Reading an antibody interface with a Cohnella KTSC domain protein

The starting design is a 225-residue antibody Fv, modelled with loops from both chains gathered around a strand hairpin of its target, a KTSC domain-containing protein from Cohnella (possibly just one domain of it). All structures and binding effects here are computed, not measured.

Target sequence: MFTKHTVYKHDNYNMLTVEVQGKTLVVREISEQWGETCHRFLSRPEMMDWAGKRFLPEDFPDGEEGLRNTLEKLKSI

Starting design: VH: EVQLQQSGPELVKPGASVKVSCKASGYTSPHSFVYWVKQNHGESLEWIAYIKILNDFTFYNQKFQGKATVTLDKSSSTAFMHLNSLTSEDSAVYYCARTDDGVLFWGQGTLVTVSA VL: QAVVTQESALTTSPGETVTLTCRSSTGVSLKGYGVNWVQEKPDHLFSGLIGVFGQRAPGVPARFSGSLTGDKAVLTITGAQTEDEAIYFCALLTKTSLVFGGGTKLTVL

Predicted starting complex, target first:
């Protein structure tokens, strides 16, 4: 059994989810620019390294706070 | 990976219409987009339109508004582009392309020839 | 809107490293414009090479890599091969459009 976590969902074409499949973390980003992209990680540190490089404050309407909330949500998974 | 198969070449007279199909097989995301692209006689590529698969929302290049209409049949995983009122300037190879994991996957192209 | 330019033609030799450039015409950053790379081989055969995050498409040789810095995206072919002779397009996946560069014809002699 695996669990799915919604990290953010602003609309059906702007959301981020993480699906935990044993030790595999499947991150899906839905973007209004390029649709779905999928990233697979074998550890949480690997996922957090990716997330820190992928996301910037300008990607969030609430800037630094949005980024912090997103990273903290990812870390808690 | 997604594979795209387009309908065969079309030879038509001025004023006619054509409907190009683009059938997807393999894994496809419900959040993918289908793009339609024109290439004139080996020249640069021109984007025509795209359609979001999940909600059928469409975006058109203003240059092709009134010329092209794009639709989707989700049950057959087939996208369509209808070109109306054809002139010799519409003779080109037309492509569909589809996003998958941030990469564009292309159909083989459909040659449309408009001749009197 | 965003307009990009590419070299019209480049010539290289087998084994050499060659870089192809896709630059914003207005000087604005290309970050956030879903920049990706497409290869056109003879008989109008189009293939995606590099995706919006710089990832190689399935089956694409490791000699192809993409990078983005400010207003410039670069496709690098490390150790060019004769079969890499092709036309290369950069493309931008925006919220409302798909924008292509003019394409770079790469000759490998």
């Amino acid at each position: 059994m695996f669990t799915k976590h919604t990290v953010y969902k602003h609309d059906n074409y702007n959301m981020l989810t993480v699906e935990v499949q044993g030790k595999t973390l499947v991150v899906r980003e839905i973007s209004e620019q390029w649709g779905e992209t999928c990233h697979r990680f074998l550890s949480r540190p690997e996922m957090m390294d990716w997330a820190g490089k992928r996301f910037l404050p300008e990607d969030f309407p609430d800037g630094e706070e949005g980024l912090r909330n997103t990273l903290e949500k990812l870390k808690s998974i | 990976e997604v594979q795209l198969q387009q309908s065969g070449p079309e030879l038509v007279k001025p004023g006619a219409s054509v409907k190009v199909s683009c059938k997807a097989s393999g894994y496809t995301s419900p959040h993918s987009f289908v793009y339609w692209v024109k290439q004139n006689h080996g020249e640069s590529l021109e984007w025509i339109a795209y359609i979001k698969i999940l909600n059928d929302f469409t975006f058109y290049n203003q240059k092709f508004q009134g010329k092209a209409t794009v639709t989707l049949d989700k049950s057959s995983s087939t996208a369509f582009m209808h070109l109306n009122s054809l002139t010799s300037e519409d003779s080109a190879v037309y492509y569909c392309a589809r996003t998958d994991d941030g990469v564009l996957f292309w159909g083989q192209g459909t040659l449309v020839t408009v001749s009197a | 809107q965003a307009v990009v330019t590419q070299e019209s033609a480049l010539t290289t030799s087998p084994g050499e490293t060659v870089t192809l450039t896709c630059r914003s015409s207005t000087g604005v950053s290309l970050k956030g414009y879903g920049v990706n790379w497409v290869q056109e081989k003879p008989d109008h055969l189009f293939s995606g090479l590099i995706g919006v995050f710089g990832q190689r498409a399935p089956g694409v040789p490791a000699r192809f890599s993409g990078s983005l810095t400010g207003d410039k995206a670069v496709l690098t072919i490390t150790g060019a091969q004769t079969e890499d002779e092709a036309i290369y397009f950069c493309a931008l996946l925006t919220k409302t459009s798909l924008v292509f560069g003019g394409g770079t014809k790469l000759t490998v002699l």

Numbering runs sequentially along each chain, not by an antibody scheme. Binder residues are labelled heavy or light, and unlabelled residues are the target's. Heavy His31, Phe33, Lys52 and Leu54 surround Tyr13, while heavy Ser29 and Asp101 hydrogen-bond to Glu36. Light Val52, Phe53 and Leu93 lie against Trp34, and light Lys95 pairs with Glu32. Each mutant is compared with the parent sequence, meaning the best design so far.

1. Does heavy F33N+K52R improve predicted binding? No, it declines sharply. In CDR-H1, heavy Phe33 spans Tyr13 and Glu32 through Gly35, whereas the small, polar Asn reaches only Gln33. In CDR-H2, heavy residue 52 leaves Tyr13 for Asp59 and the Glu58 backbone. The antibody docks differently, perhaps for want of nonpolar packing, and the parent sequence stays.

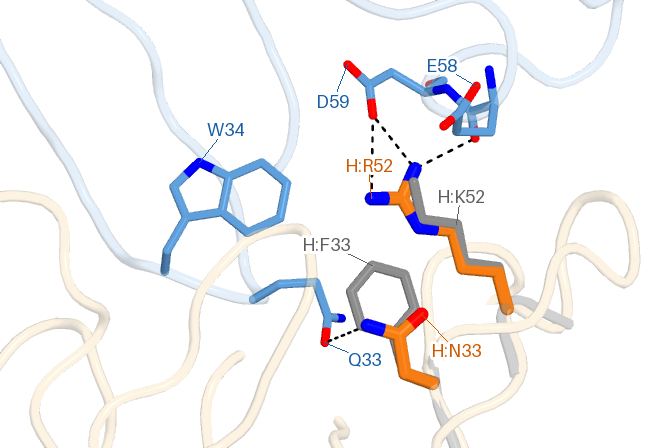
Heavy F33N+K52R near Gln33, Trp34, Glu58 and Asp59, with the old binder laid onto the new pose (old side chains gray, new ones orange, target residues blue). Throughout, dashed lines are the polar contacts of just the one model drawn; the text counts only contacts that most of the models share.

2. Does light G34Y+V52K leave modelled binding intact? No, it severely impairs it. Light Gly34 in CDR-L1 only grazes Gln33 and Trp34, and light Val52 in CDR-L2 rests on Trp34. Added bulk or charge may be unwelcome beside that ring, but the mutant has no reliable pose to confirm this. It is dropped.

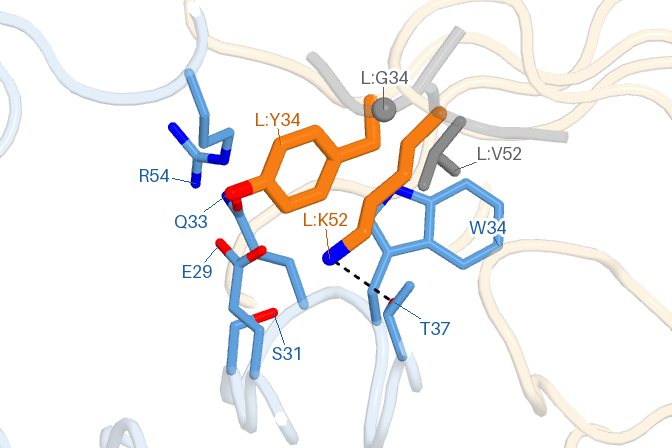
Light G34Y+V52K with Gln33, Trp34, Thr37 and Arg54.

3. Is heavy H31Y+F33I likely to gain or lose affinity? It is predicted to gain. Heavy residue 31 in CDR-H1 gives up a hydrogen bond to the Asn12 backbone, but as Tyr it extends its packing from Tyr13 and Ile30 to Met15, Gly35 and Glu36. Heavy Ile33 covers less than Phe but keeps Trp34, while heavy Lys52 now meets Glu32 and heavy Thr99 meets Trp34. The larger ring plausibly suits this greasy patch, although the swaps cannot be credited separately. This becomes the parent sequence.

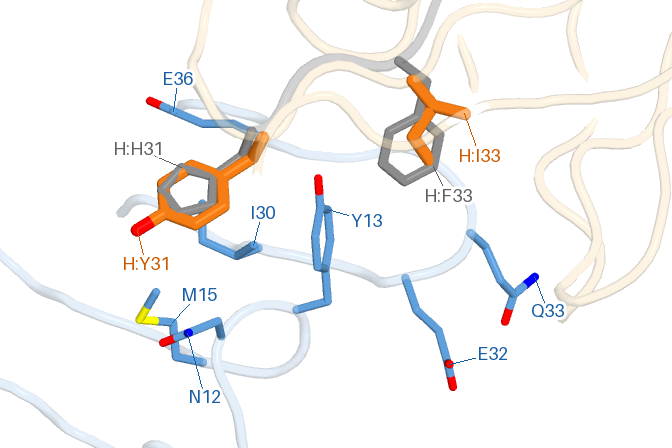
Heavy H31Y+F33I among Asn12, Tyr13, Met15, Ile30 and Glu36.

4. If the binder carried heavy K52R + light K31R, would predicted binding get stronger? Yes, it would. Heavy Arg52 keeps the lysine's packing on Tyr13 and Glu32, adding a salt bridge and a hydrogen bond to Glu32, the latter to its backbone. In CDR-L1, light Lys31 merely rests on Leu56, while Arg also pairs with Glu58 and Asp59 and bonds to the Arg54 backbone. These acidic partners seem to outweigh the nearby positive charge of Arg54. Both swaps carry forward, so heavy K52R fares differently here than in mutant 1.

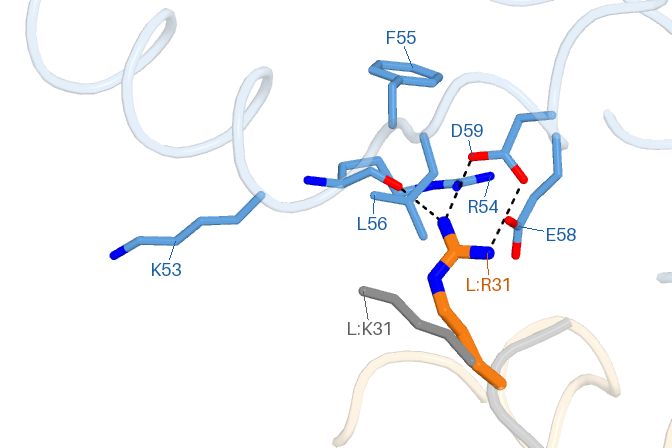
Light K31R beside Arg54, Leu56, Glu58 and Asp59.

5. What is the verdict on heavy T99P + light R31T: tighter, looser or the same? Looser, by prediction. In CDR-H3, heavy Pro99 still touches Trp34 but cannot donate the hydrogen bond that Thr makes to its backbone. Light Thr31, short and neutral, loses the acidic patch and has no lasting target contact. Either loss could matter, and neither swap is kept.

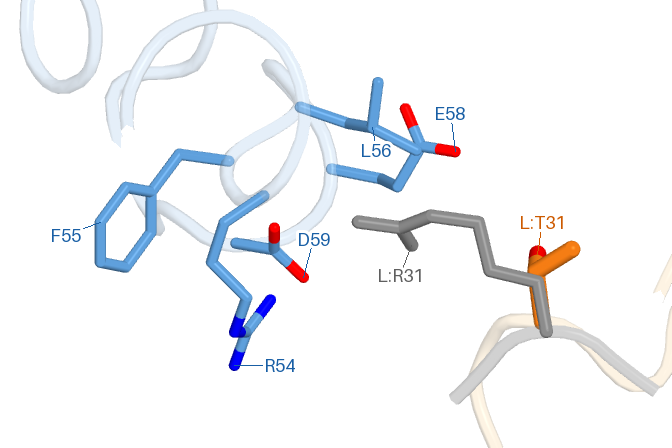
Light R31T with Arg54, Leu56, Glu58 and Asp59.

6. Does heavy R52H + light K95R improve computed binding? No, it is on a par. Heavy His52 loses the salt bridge but retains the packing and the bond to the Glu32 backbone. Light Arg95 in CDR-L3 pairs with Glu32 just as Lys does. The heavy-chain salt bridge thus looks dispensable in this setting, and the parent sequence stands.

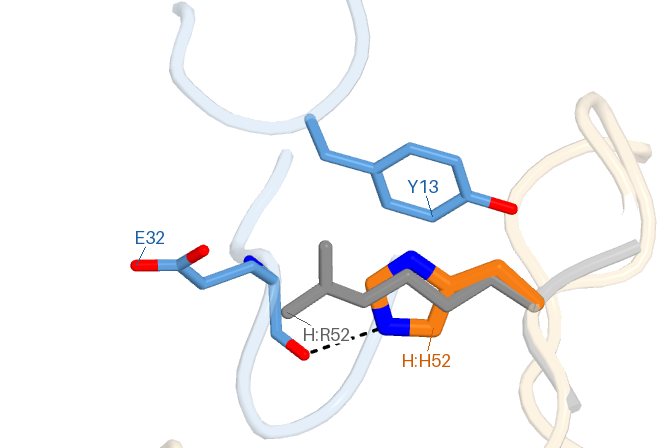
Heavy R52H beside Tyr13 and Glu32.

7. Does heavy G102S + light Y33H leave predicted binding intact? No, it greatly impairs it. Heavy Gly102 in CDR-H3 skims Glu36 and Thr37, whereas Ser lies against Glu32. Light residue 33 in CDR-L1 is marginal before and after. Heavy Thr99 loses Trp34, and heavy Leu54 loses its bond to Tyr13. Glycine may permit a loop shape that serine disturbs, though that is only an inference. The mutant is discarded.

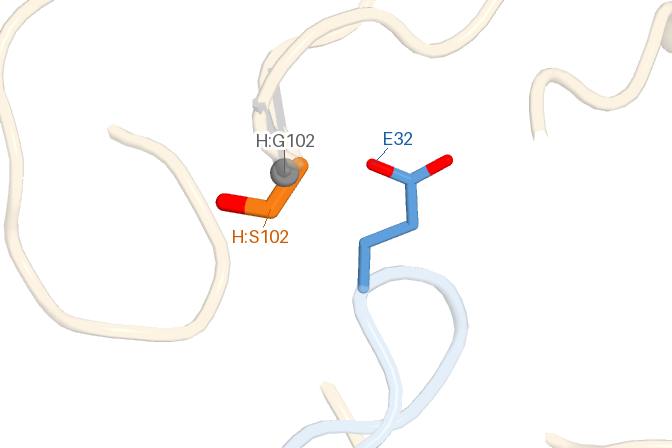
Heavy G102S and Glu32, with the old binder laid onto the new pose.

8. Is heavy I53N + light Y33L likely to gain or lose affinity? Neither; predicted affinity holds. Heavy residue 53 in CDR-H2 bonds to Tyr13 through its own backbone, which Asn does as well as Ile. Light Leu33, like the Tyr it replaces, scarcely reaches the target. Neither side chain appears to contribute much, and the parent sequence is unchanged.

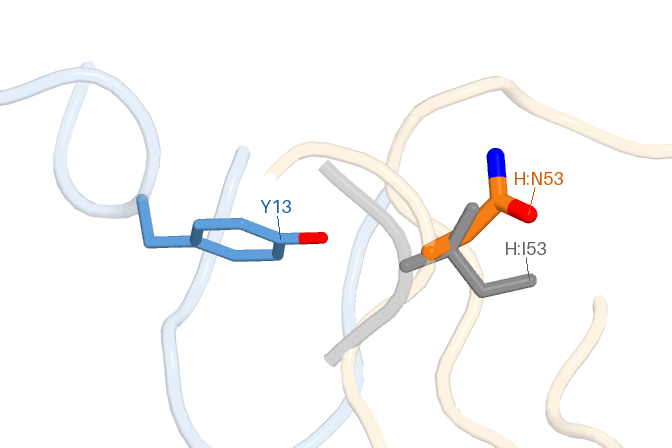
Heavy I53N next to Tyr13.

9. With heavy I33N + light G32K, would modelled binding get stronger? No, it would weaken. Heavy Asn33 trades packing on Gln33 and Trp34 for hydrogen bonds to the Glu32 and Gln33 backbone, and heavy Tyr31 and Leu54 lose their bonds to Tyr13. Light Lys32 in CDR-L1 only preserves the glycine's backbone bond to Gln33. As in mutant 1, polar bonds seem a poor substitute for covering Trp34. The swaps are set aside.

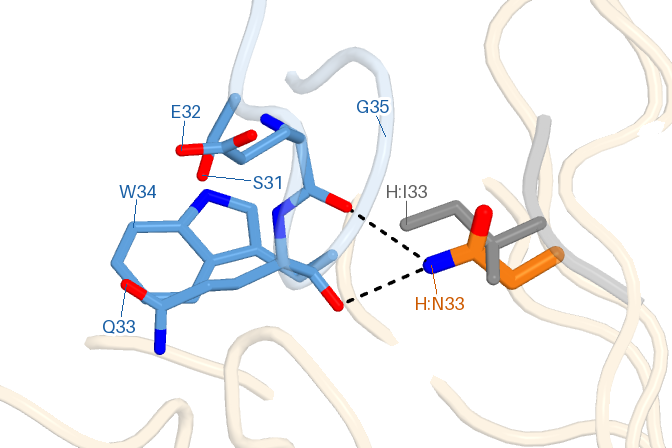
Heavy I33N along Glu32, Gln33, Trp34 and Gly35.

10. Is heavy D101T + light R31Y tighter, looser or the same? Much looser, in the model. Heavy Asp101 in CDR-H3 hydrogen-bonds to the backbone at Glu36 and Cys38, while Thr hardly makes contact. Light Tyr31 leans on Arg54 but has no charge to offer Glu58 or Asp59. The pose shifts, possibly because separate anchors go at once, and the mutant is rejected.

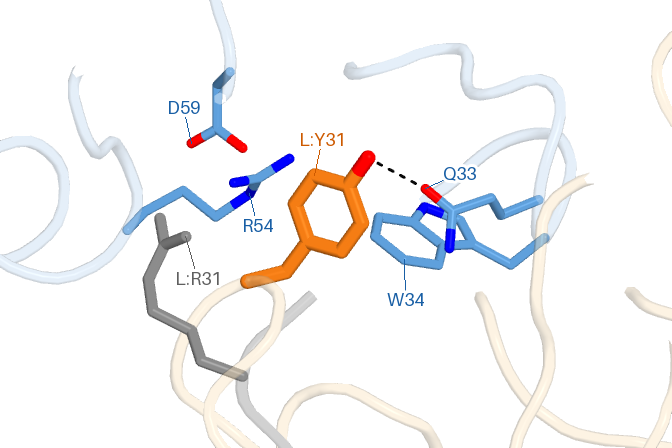
Light R31Y with Gln33, Trp34, Arg54 and Asp59, the old binder laid onto the new pose.

11. Does heavy R52A + light F53W improve predicted binding? No, it falls steeply. Heavy Ala52 still touches Tyr13 but loses Glu32 altogether. In CDR-L2, light Trp53 meets the same residues as Phe: Trp34, Thr37, His39 and Arg54. Losing Glu32 is the visible cost, although the larger ring might also fit less well. The parent sequence stays.

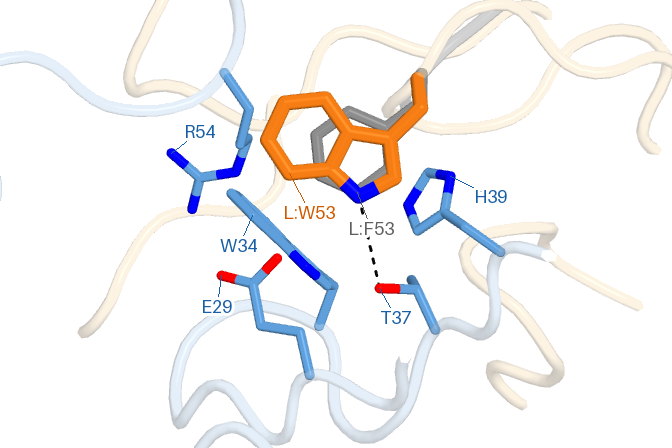
Light F53W against Trp34, Thr37, His39 and Arg54.

12. Does heavy R52Q + light F53R leave computed binding intact? No, it impairs it. Heavy Gln52, like Ala, keeps only Tyr13. Light Arg53 hydrogen-bonds to His39 and the Cys38 backbone but no longer covers Trp34 or Arg54. Lost contact with Glu32 and lost aromatic packing are both plausible causes, and neither swap is retained.

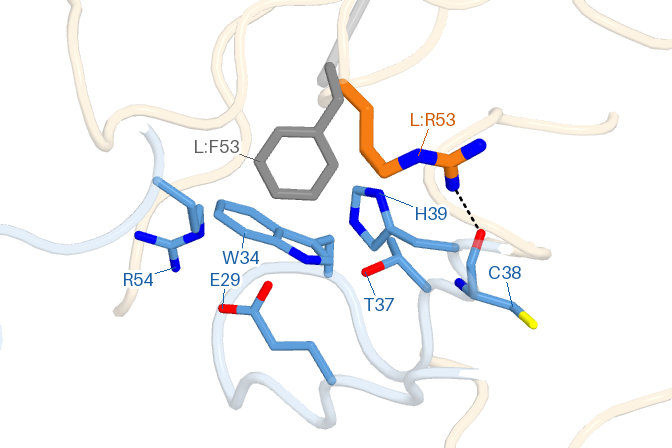
Light F53R near Trp34, Thr37, Cys38, His39 and Arg54.

13. Is heavy S29V + light L93I likely to gain or lose affinity? It is expected to lose heavily. In CDR-H1, heavy Val29 lacks the hydroxyl with which Ser bonds to Glu36. Light Ile93 in CDR-L3 keeps the leucine's contacts and adds packing on Gln33. Heavy Tyr31 also loses Tyr13, and heavy Thr99 its bond to Trp34, suggesting that the disturbance spreads. The mutant is dropped.

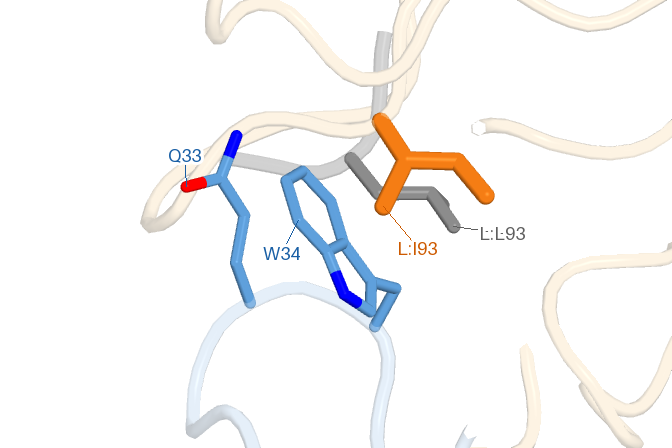
Light L93I beside Gln33 and Trp34.

14. With heavy N55F+D101S, would predicted binding get stronger? No, it would weaken greatly. In CDR-H2, heavy Phe55 adds Asn12 to the asparagine's Tyr13 contact, while heavy Leu54 loses Asn12. Heavy Ser101 keeps the backbone pairing with Glu36 but misses Cys38, and the bonds from heavy Tyr31 and Thr99 disappear. Together with mutant 10, this suggests that Ser and Thr lack the reach of Asp. Nothing carries forward.

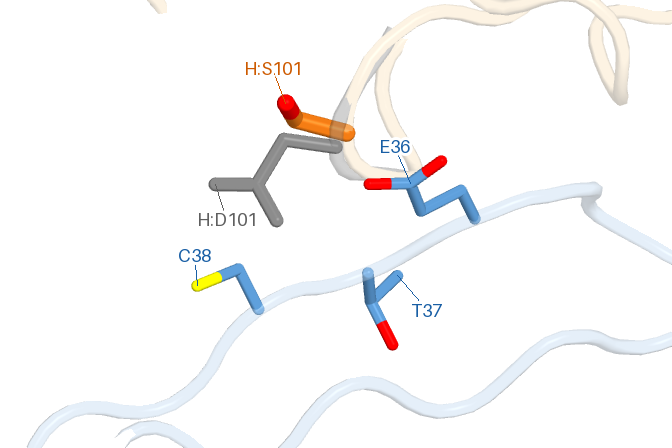
Heavy D101S along Glu36, Thr37 and Cys38.

15. Is heavy Y31H+I33Y tighter, looser or the same? Far looser, as computed. The antibody docks differently: heavy His31 lies on His10 and Asn14, away from the tyrosine's patch, and heavy Tyr33 bonds to Gln33 without covering Trp34. Since the starting design holds its pose with heavy His31 and Phe33, the added hydroxyl may be unwelcome, but the contacts do not settle it. The parent sequence remains.

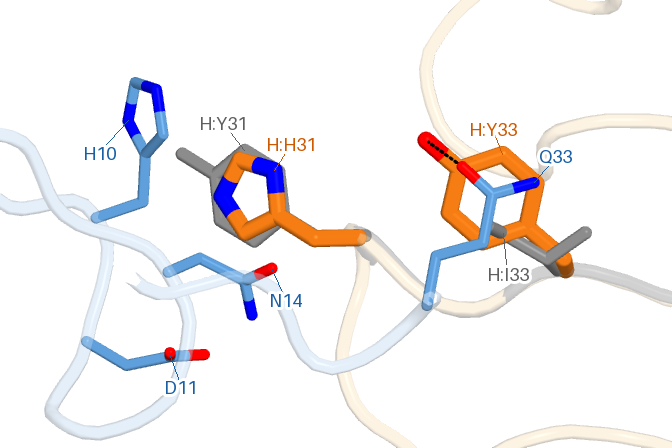
Heavy Y31H+I33Y with His10, Asp11, Asn14 and Gln33, the old binder laid onto the new pose.

The best design is mutant 4, carrying heavy H31Y+F33I+K52R and light K31R. It is predicted to bind far better than the starting design, with a confidently modelled interface.

Final design: VH: EVQLQQSGPELVKPGASVKVSCKASGYTSPYSIVYWVKQNHGESLEWIAYIRILNDFTFYNQKFQGKATVTLDKSSSTAFMHLNSLTSEDSAVYYCARTDDGVLFWGQGTLVTVSA VL: QAVVTQESALTTSPGETVTLTCRSSTGVSLRGYGVNWVQEKPDHLFSGLIGVFGQRAPGVPARFSGSLTGDKAVLTITGAQTEDEAIYFCALLTKTSLVFGGGTKLTVL

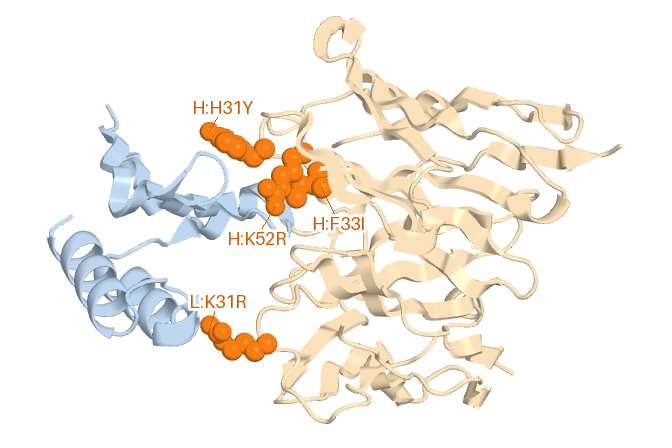
The whole final complex, target pale blue and binder pale orange, with side chains that differ from the start as orange spheres.

Because the swaps come in pairs, preferences at single positions remain inferences. The predictions favor nonpolar cover for Trp34 from heavy Ile33 and light Val52, Phe53 and Leu93, and Tyr at heavy 31 over Tyr13, Met15 and Ile30. They favor Arg at light 31 for Glu58 and Asp59. Glu32 is best met by Arg or His at heavy 52, with Lys or Arg at light 95. Along the strand, they favor keeping the hydrogen bonds of heavy Ser29, Thr99 and Asp101, while heavy 53 and light 33 allow some variation.

The predictions argue against trading packing on Trp34 for polar contacts, removing the charge at light 31, losing Glu32 from heavy 52, or enlarging heavy Gly102 and light Gly34.